Mutating an antibody Fv against a DUF3006 domain-containing protein

The target is a DUF3006 domain-containing protein from Eubacteriales, possibly a single domain of it: MNPNEGFVEEIRETGATVVRLDRSRFVIARSALPDQARVGDFITQTNQKTFQIDPERTEKRRQELRRMTDSCMQ

The starting heavy and light variable domains, each numbered sequentially along its own chain, are: VH: EVQLVQSGAEVKKPGASVKVSCKASGYTFTYYEMYWVRQAPGQGLEWIGEIKPRSGATNFNEKFKSRATLTVDTSTSTAYLELSSLRSEDTAVYYCAREPYLQYWGQGTLVTVSS VL: DIQMTQSPSSLSASVGDRVTITCKASQNINNFLAWFQQKPGKAPKGLIRSASTLQSGVPSRFSGSGSGTDFTLTISSLQPEDFATYYCQQNNDDPPTFGQGTKVEIK

Backbone model:
Amino acid sequence: MNPNEGFVEEIRETGATVVRLDRSRFVIARSALPDQARVGDFITQTNQKTFQIDPERTEKRRQELRRMTDSCMQ
Amino acid sequence: EVQLVQSGAEVKKPGASVKVSCKASGYTFTYYEMYWVRQAPGQGLEWIGEIKPRSGATNFNEKFKSRATLTVDTSTSTAYLELSSLRSEDTAVYYCAREPYLQYWGQGTLVTVSS
Amino acid sequence: DIQMTQSPSSLSASVGDRVTITCKASQNINNFLAWFQQKPGKAPKGLIRSASTLQSGVPSRFSGSGSGTDFTLTISSLQPEDFATYYCQQNNDDPPTFGQGTKVEIK
């Protein structure tokens, strides 16, 4: 089973592209996306119609991106 | 740490209203929906509704839609449930809980409705 | 509304026992089922989301299985701190609904 969760890659007026951990992609309607979601947030399907931001996996990614930026500056 | 701290217990007469607060800390308040759930004595859990703190948008259990109001104050990171026209069957512990997964719950607020 | 029915309503078990609780939905809820633990005087605590995914910080002796209408919570080796009432909850359709609870008592 390929779960409906992943990192938001792109947000358009009609929908959003989401990248799973295995790098496969799926598209969701804009109405299914949390209104505060941003590119780079990890989202997970919480019921048939809606997605929510997963705070732990979102924060993990933000921390990884900070470490990569710091390494490049050295 | 994520915390949801609710207002204290209330005793009300039938026909009155009650307003329960839920103050959030330890996370970005506007990122996550807030649920309200109640538990009557000897009963299971019952969903009242939810609110999106950023937009103020709400969704209610039809059972409560005519009597329940959900609001937020984003400047104090506080969610509110107001329930009007109280009846004895509204006696319950009222909880706030945060999405996703309802991982964090308030400590509960006992509302007792008696004549 | 989707009815959630738990079995048994209560059970008694010893420390170390394998405990199994079932939850049946009145219609298909896919895998949108959660399990909660509640101790007296306390708020519920999330154990399992999406039928089988363990919540952060929950001991690995807890597991969930099932899809569609039939779901199971298993405690592989009951510990003294596991005395509680357990609830299932569906979030497939509005309104979200809970099972009536299963009380787990120690002998």

All structures and binding effects described here come from prediction rather than measurement.

Round 1. The heavy Y31N variant looks, in the prediction, like neither a better nor a worse binder than the starting design, our first incumbent. In CDR-H1, Y31 lies against target Q36 and I53, hydrogen-bonds to target R38 and R62, and bonds to Q36 through its backbone. Asparagine keeps only the Q36 interactions, while heavy Y101 adds contact with target D54. The tyrosine's longer reach seems dispensable.

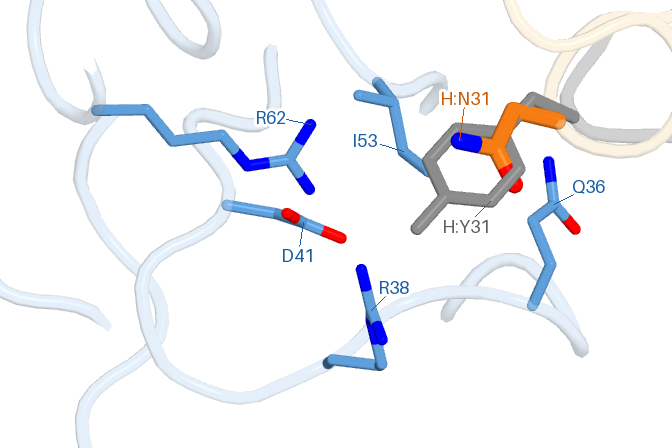
Heavy Y31N near target Q36, R38, I53 and R62, with the old side chain gray, the new one orange and target residues blue. In every panel, a dashed line is a polar contact in that particular model; the discussion ignores those that don't recur across predictions.

Round 2. Honestly, light R49T looks like a wash for predicted binding. This framework arginine sits close to target R57, a like charge, and threonine makes no lasting contact with the target. Removing a possible repulsion buys nothing here, so R49 stays.

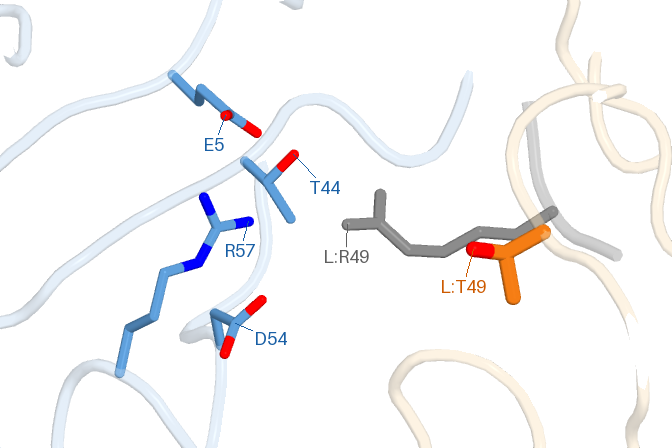
Light R49T with target E5, T44, D54 and R57.

Round 3. Heavy Y31F is worth a look, because it doesn't move predicted binding. Phenylalanine holds on to target Q36 but gives up I53 and, lacking a hydroxyl, the bonds to R38 and R62. Elsewhere, light R49 gains a salt bridge with target E5 and heavy E33 loses its hydrogen bond to target Q52, changes that may offset each other.

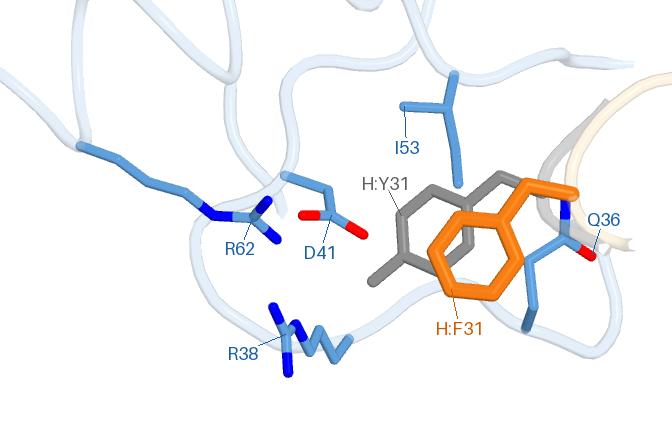
Heavy Y31F with target Q36, R38, I53 and R62.

Round 4. Bottom line on heavy Y31W: predicted binding is unaffected. Tryptophan also keeps just the contact and backbone bond with target Q36. Heavy E33 again lets go of its bond to target Q52, and light F32 leaves target Q48. Side chains of very different sizes fare alike, suggesting that position 31 is not in a snug pocket.

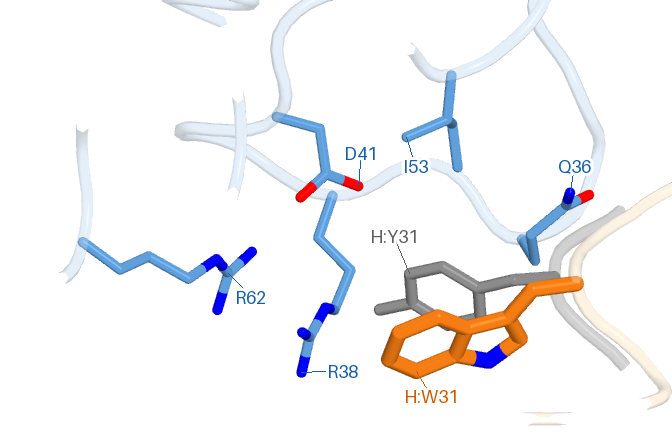
Heavy Y31W with target Q36, R38, I53 and R62.

Round 5. For light D93S, the predicted call is no difference. Aspartate and serine at this CDR-L3 position both merely graze target Q48, so the charge probably matters little. Heavy Y31 loses its bond to target R62 without apparent cost. The starting design remains the incumbent.

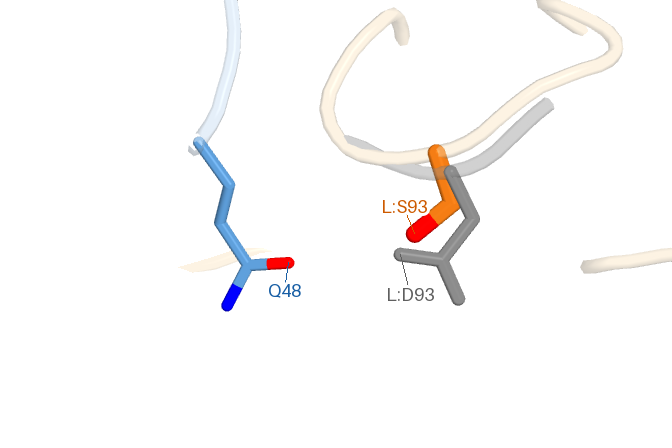
Light D93S with target Q48.

Round 6. With heavy E33Y, the predicted affinity for the target rises. The CDR-H1 glutamate touches and hydrogen-bonds to target Q52. Tyrosine trades that bond for bonds to target Q36 and the D35 backbone, and rests against both Q36 and Q52. Nearby, heavy Y31 settles against target R38 and D41, bonding to the latter. A ring with a polar tip plausibly covers these glutamines better than a carboxylate does. This variant becomes the incumbent.

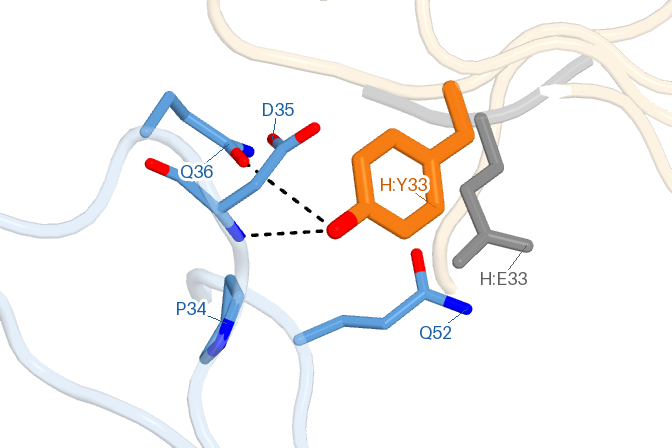
Heavy E33Y with target D35, Q36 and Q52.

Round 7. The heavy Y101S variant is predicted to be a far worse binder than the incumbent. In CDR-H3, Y101 lies across target T44 and D54 and hydrogen-bonds to D54. With serine, no reliable binding mode emerges, so there are no new contacts to read. Presumably a hydroxyl on so short a side chain cannot stand in for the ring.

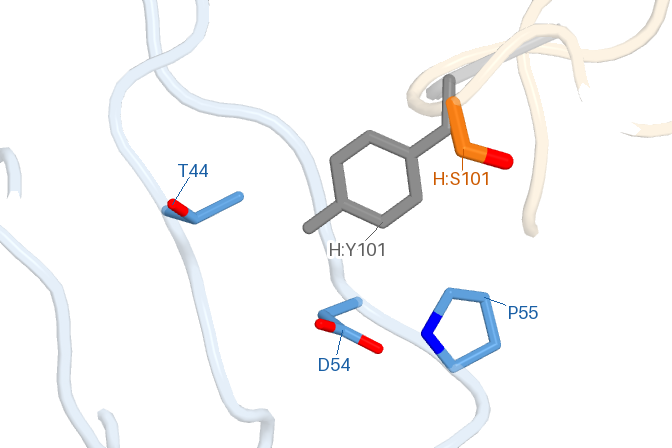
Heavy Y101S with target T44, D54 and P55.

Round 8. Honestly, heavy Y31L looks like an improvement in the model. Leucine abandons the tyrosine's contacts with target Q36, R38, D41, I53 and R62 and meets target P55, a nonpolar helix residue, as the Fv repositions. Heavy P100 gains target T44, light N31 bonds to target N4, and light R49 forms a salt bridge with target E5. Heavy R98 and P100 leave P55, and heavy Y32 leaves I53. The benefit may come from the new seating as a whole. The earlier mutations here were made without Y33, so they are not strictly comparable. The incumbent is now heavy Y31L+E33Y.

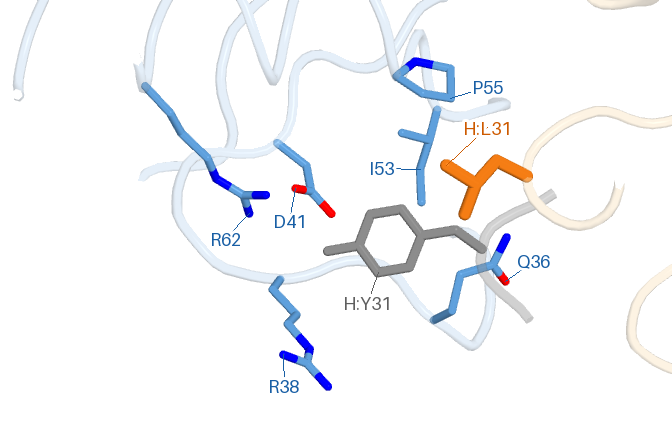
Heavy Y31L with target Q36, R38, D41, I53, P55 and R62.

Round 9. Light F32W is worth a look, because it severely impairs predicted binding. In CDR-L1, F32 covers target Q45, T46, N47 and Q48. Tryptophan covers the same stretch and even bonds to Q48, as does light N30. However, light N31 loses its bond to target N4, and light S50 and T53 lose theirs to target N2. The larger ring may push the light chain off the target's N-terminal loop, so F32 stays.

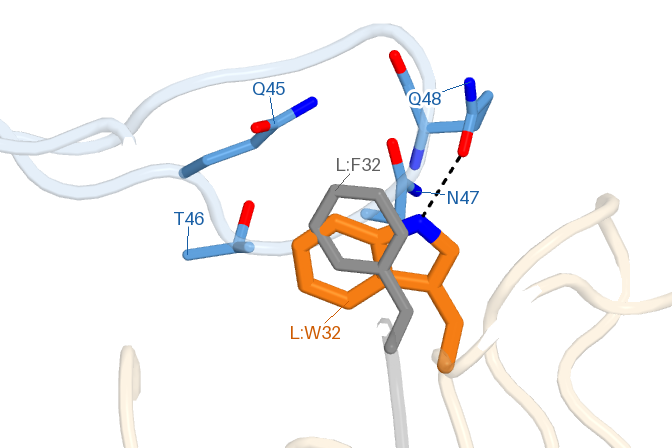
Light F32W with target Q45, T46, N47 and Q48.

Round 10. Bottom line on heavy P100S: much poorer predicted binding. This CDR-H3 proline sits against the target's strand residues T44 and Q52, and the serine variant cannot be placed on the target with any certainty. Proline likely supplies both a compact nonpolar surface and a backbone restraint that positions heavy Y101.

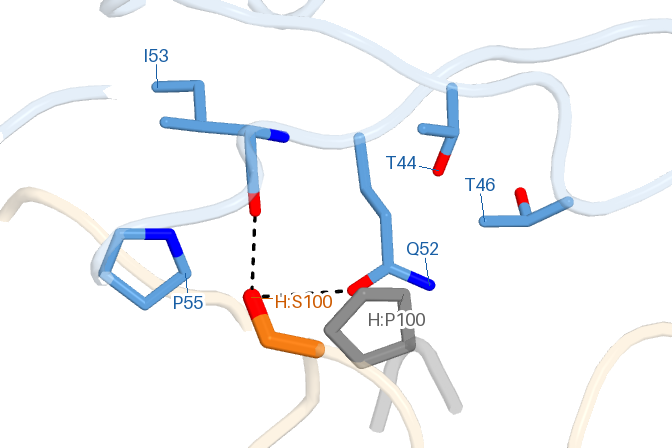
Heavy P100S with target T44, T46, Q52 and P55.

Round 11. For light N91Q, the predicted call is better. In CDR-L3, N91 hydrogen-bonds to the backbone of target T46, whereas the longer glutamine only brushes T46 and N47. The contacts do not explain the gain. Q91 joins heavy L31 and Y33 in the incumbent.

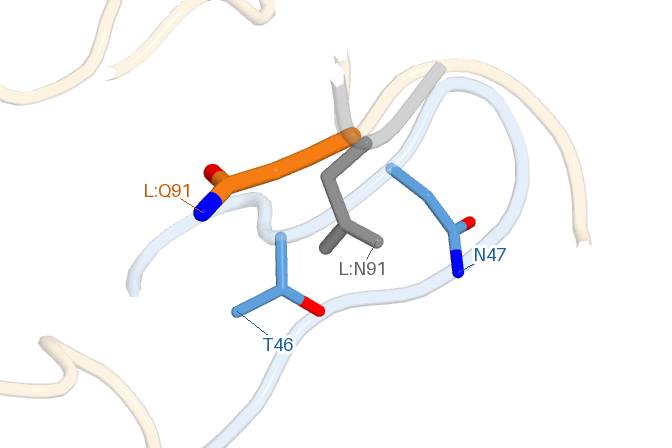
Light N91Q with target T46 and N47.

Round 12. With heavy Y101V, the predicted affinity falls sharply. As with serine, the model finds no dependable arrangement for the complex. Valine is nonpolar but short and branched, and probably cannot span target T44 and D54 as tyrosine does. Nor can it hydrogen-bond to D54.

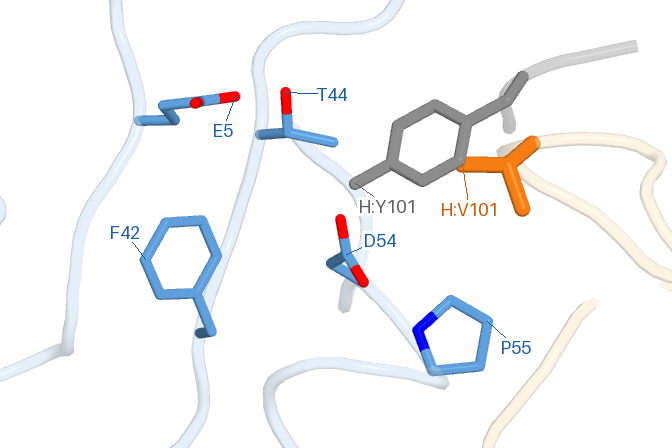
Heavy Y101V with target F42, T44, D54 and P55.

Round 13. The light Q91I variant looks like a much worse binder than the incumbent in the prediction. Isoleucine makes firmer contact with target T46 than glutamine does, but light F32 loses its own contact there. A branched hydrophobe may crowd that ring at a spot where either amide fits. Q91 is retained.

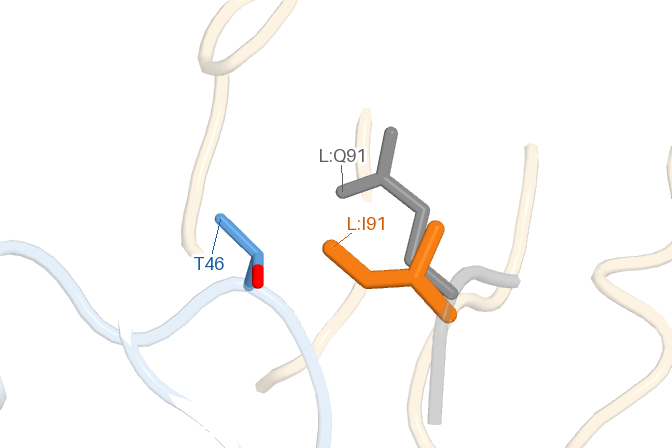
Light Q91I with target T46.

Round 14. Honestly, light R49L looks like a step backward for predicted binding. In the incumbent, R49 is still near target R57, but it also pairs with target E5 and hydrogen-bonds to target T44. Leucine has no stable contact with the target, and a new contact between heavy E99 and target Q52 does not compensate. The arginine was probably expendable in round 2 because it did not yet have these partners.

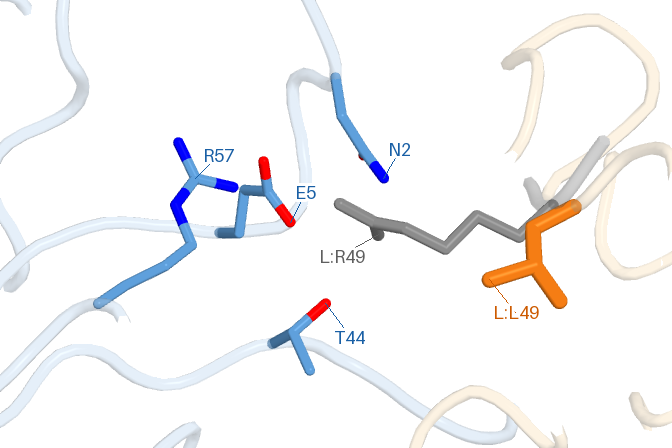
Light R49L with target E5, T44 and R57.

Round 15. Light R49Q is worth a look, because it greatly weakens predicted binding. Glutamine is polar but uncharged and shorter than arginine, and it holds neither target E5 nor T44. Those interactions appear to outweigh any repulsion from target R57. The contacts do not show why glutamine fares worse than leucine.

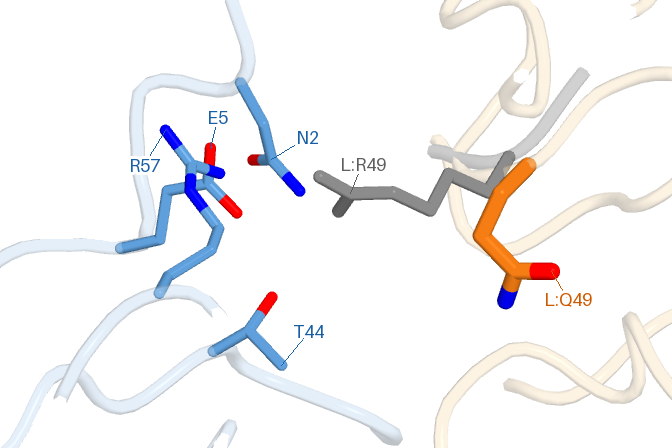
Light R49Q with target E5, T44 and R57.

Round 16. Bottom line on heavy Y32F: poorer predicted binding. In CDR-H1, Y32 rests on target P55 and bonds to the backbone of target E56. Phenylalanine touches P55 and I53 but loses that bond, and the Fv moves. Heavy L31 goes from P55 to target Q36 and R62, heavy R98 returns to P55, heavy P100 leaves target T44, and the bridge from light R49 to target E5 breaks. The hydroxyl seems to help hold the seating reached in round 8.

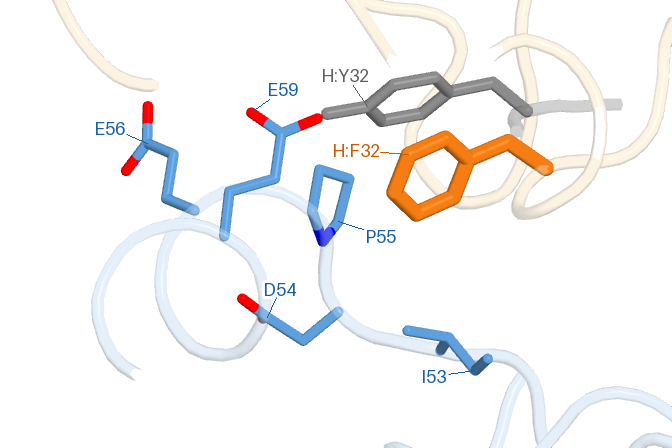
Heavy Y32F with target I53, P55 and E56.

Round 17. For heavy P100D, the predicted call is far worse. The proline's contacts with target T44 and Q52 give way to a complex too uncertain to interpret. Aspartate brings a charge, but neutral serine fares badly too, so losing the proline ring is the simpler explanation.

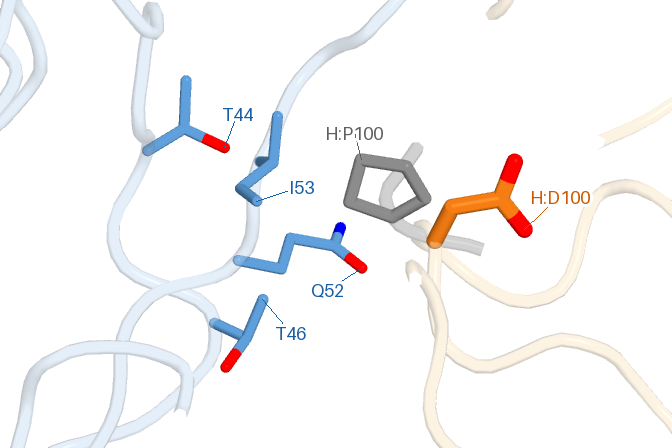
Heavy P100D with target T44, T46, Q52 and I53.

Round 18. With heavy Y101F, the predicted affinity falls. Phenylalanine still covers target T44 and D54 and adds P55, but cannot bond to D54. The Fv slides: heavy L31 trades P55 for a backbone bond to target Q36, heavy Y32 and R98 regain target I53 and P55 respectively, heavy P100 leaves T44, and light F32 leaves target Q48. The loss is milder than with serine or valine, suggesting that the ring does much of the work and the hydroxyl fixes its position. Y101 stays.

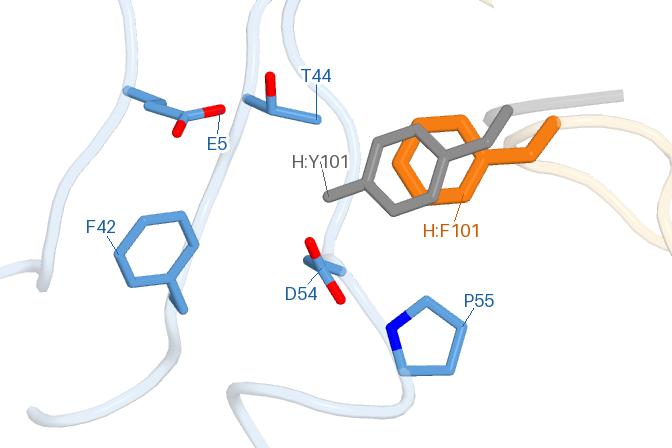
Heavy Y101F with target T44, D54 and P55.

The best design overall is the incumbent from round 11, heavy Y31L+E33Y with light N91Q. It is predicted to bind far better than the starting design, and its interface is modelled with confidence.

Its sequences are: VH: EVQLVQSGAEVKKPGASVKVSCKASGYTFTLYYMYWVRQAPGQGLEWIGEIKPRSGATNFNEKFKSRATLTVDTSTSTAYLELSSLRSEDTAVYYCAREPYLQYWGQGTLVTVSS VL: DIQMTQSPSSLSASVGDRVTITCKASQNINNFLAWFQQKPGKAPKGLIRSASTLQSGVPSRFSGSGSGTDFTLTISSLQPEDFATYYCQQQNDDPPTFGQGTKVEIK

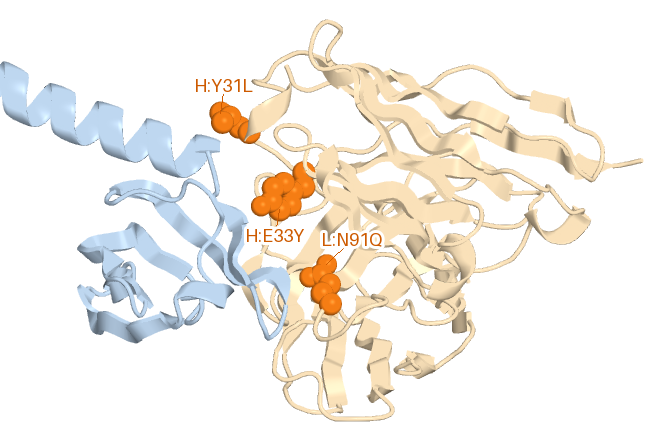
The whole final complex, with the target pale blue, the binder pale orange and side chains that differ from the start as orange spheres.

For this target, the predictions favor a CDR-H3 with proline at heavy 100 against target T44 and Q52, and tyrosine at heavy 101 over T44 and bonded to D54. At the target's helix, they favor leucine at heavy 31 on P55 and tyrosine at heavy 32, whose hydroxyl can reach the E56 backbone. Tyrosine is also preferred over glutamate at heavy 33, where it ends up against target Q52 without the hydrogen bonds it first made.

On the light chain, they favor phenylalanine at 32 along target Q45 to Q48, glutamine at 91, and arginine at 49 once it can reach target E5 and T44. The polar light N31, S50 and T53 appear to secure the target's N-terminal loop.

The predictions argue against replacing heavy P100, shrinking heavy Y101, removing the hydroxyl from heavy Y32 or Y101, enlarging light F32, putting a branched hydrophobe at light 91, or neutralizing light R49 in this seating. Above all, they favor preserving the fit of both chains over adding a local contact that displaces its neighbors.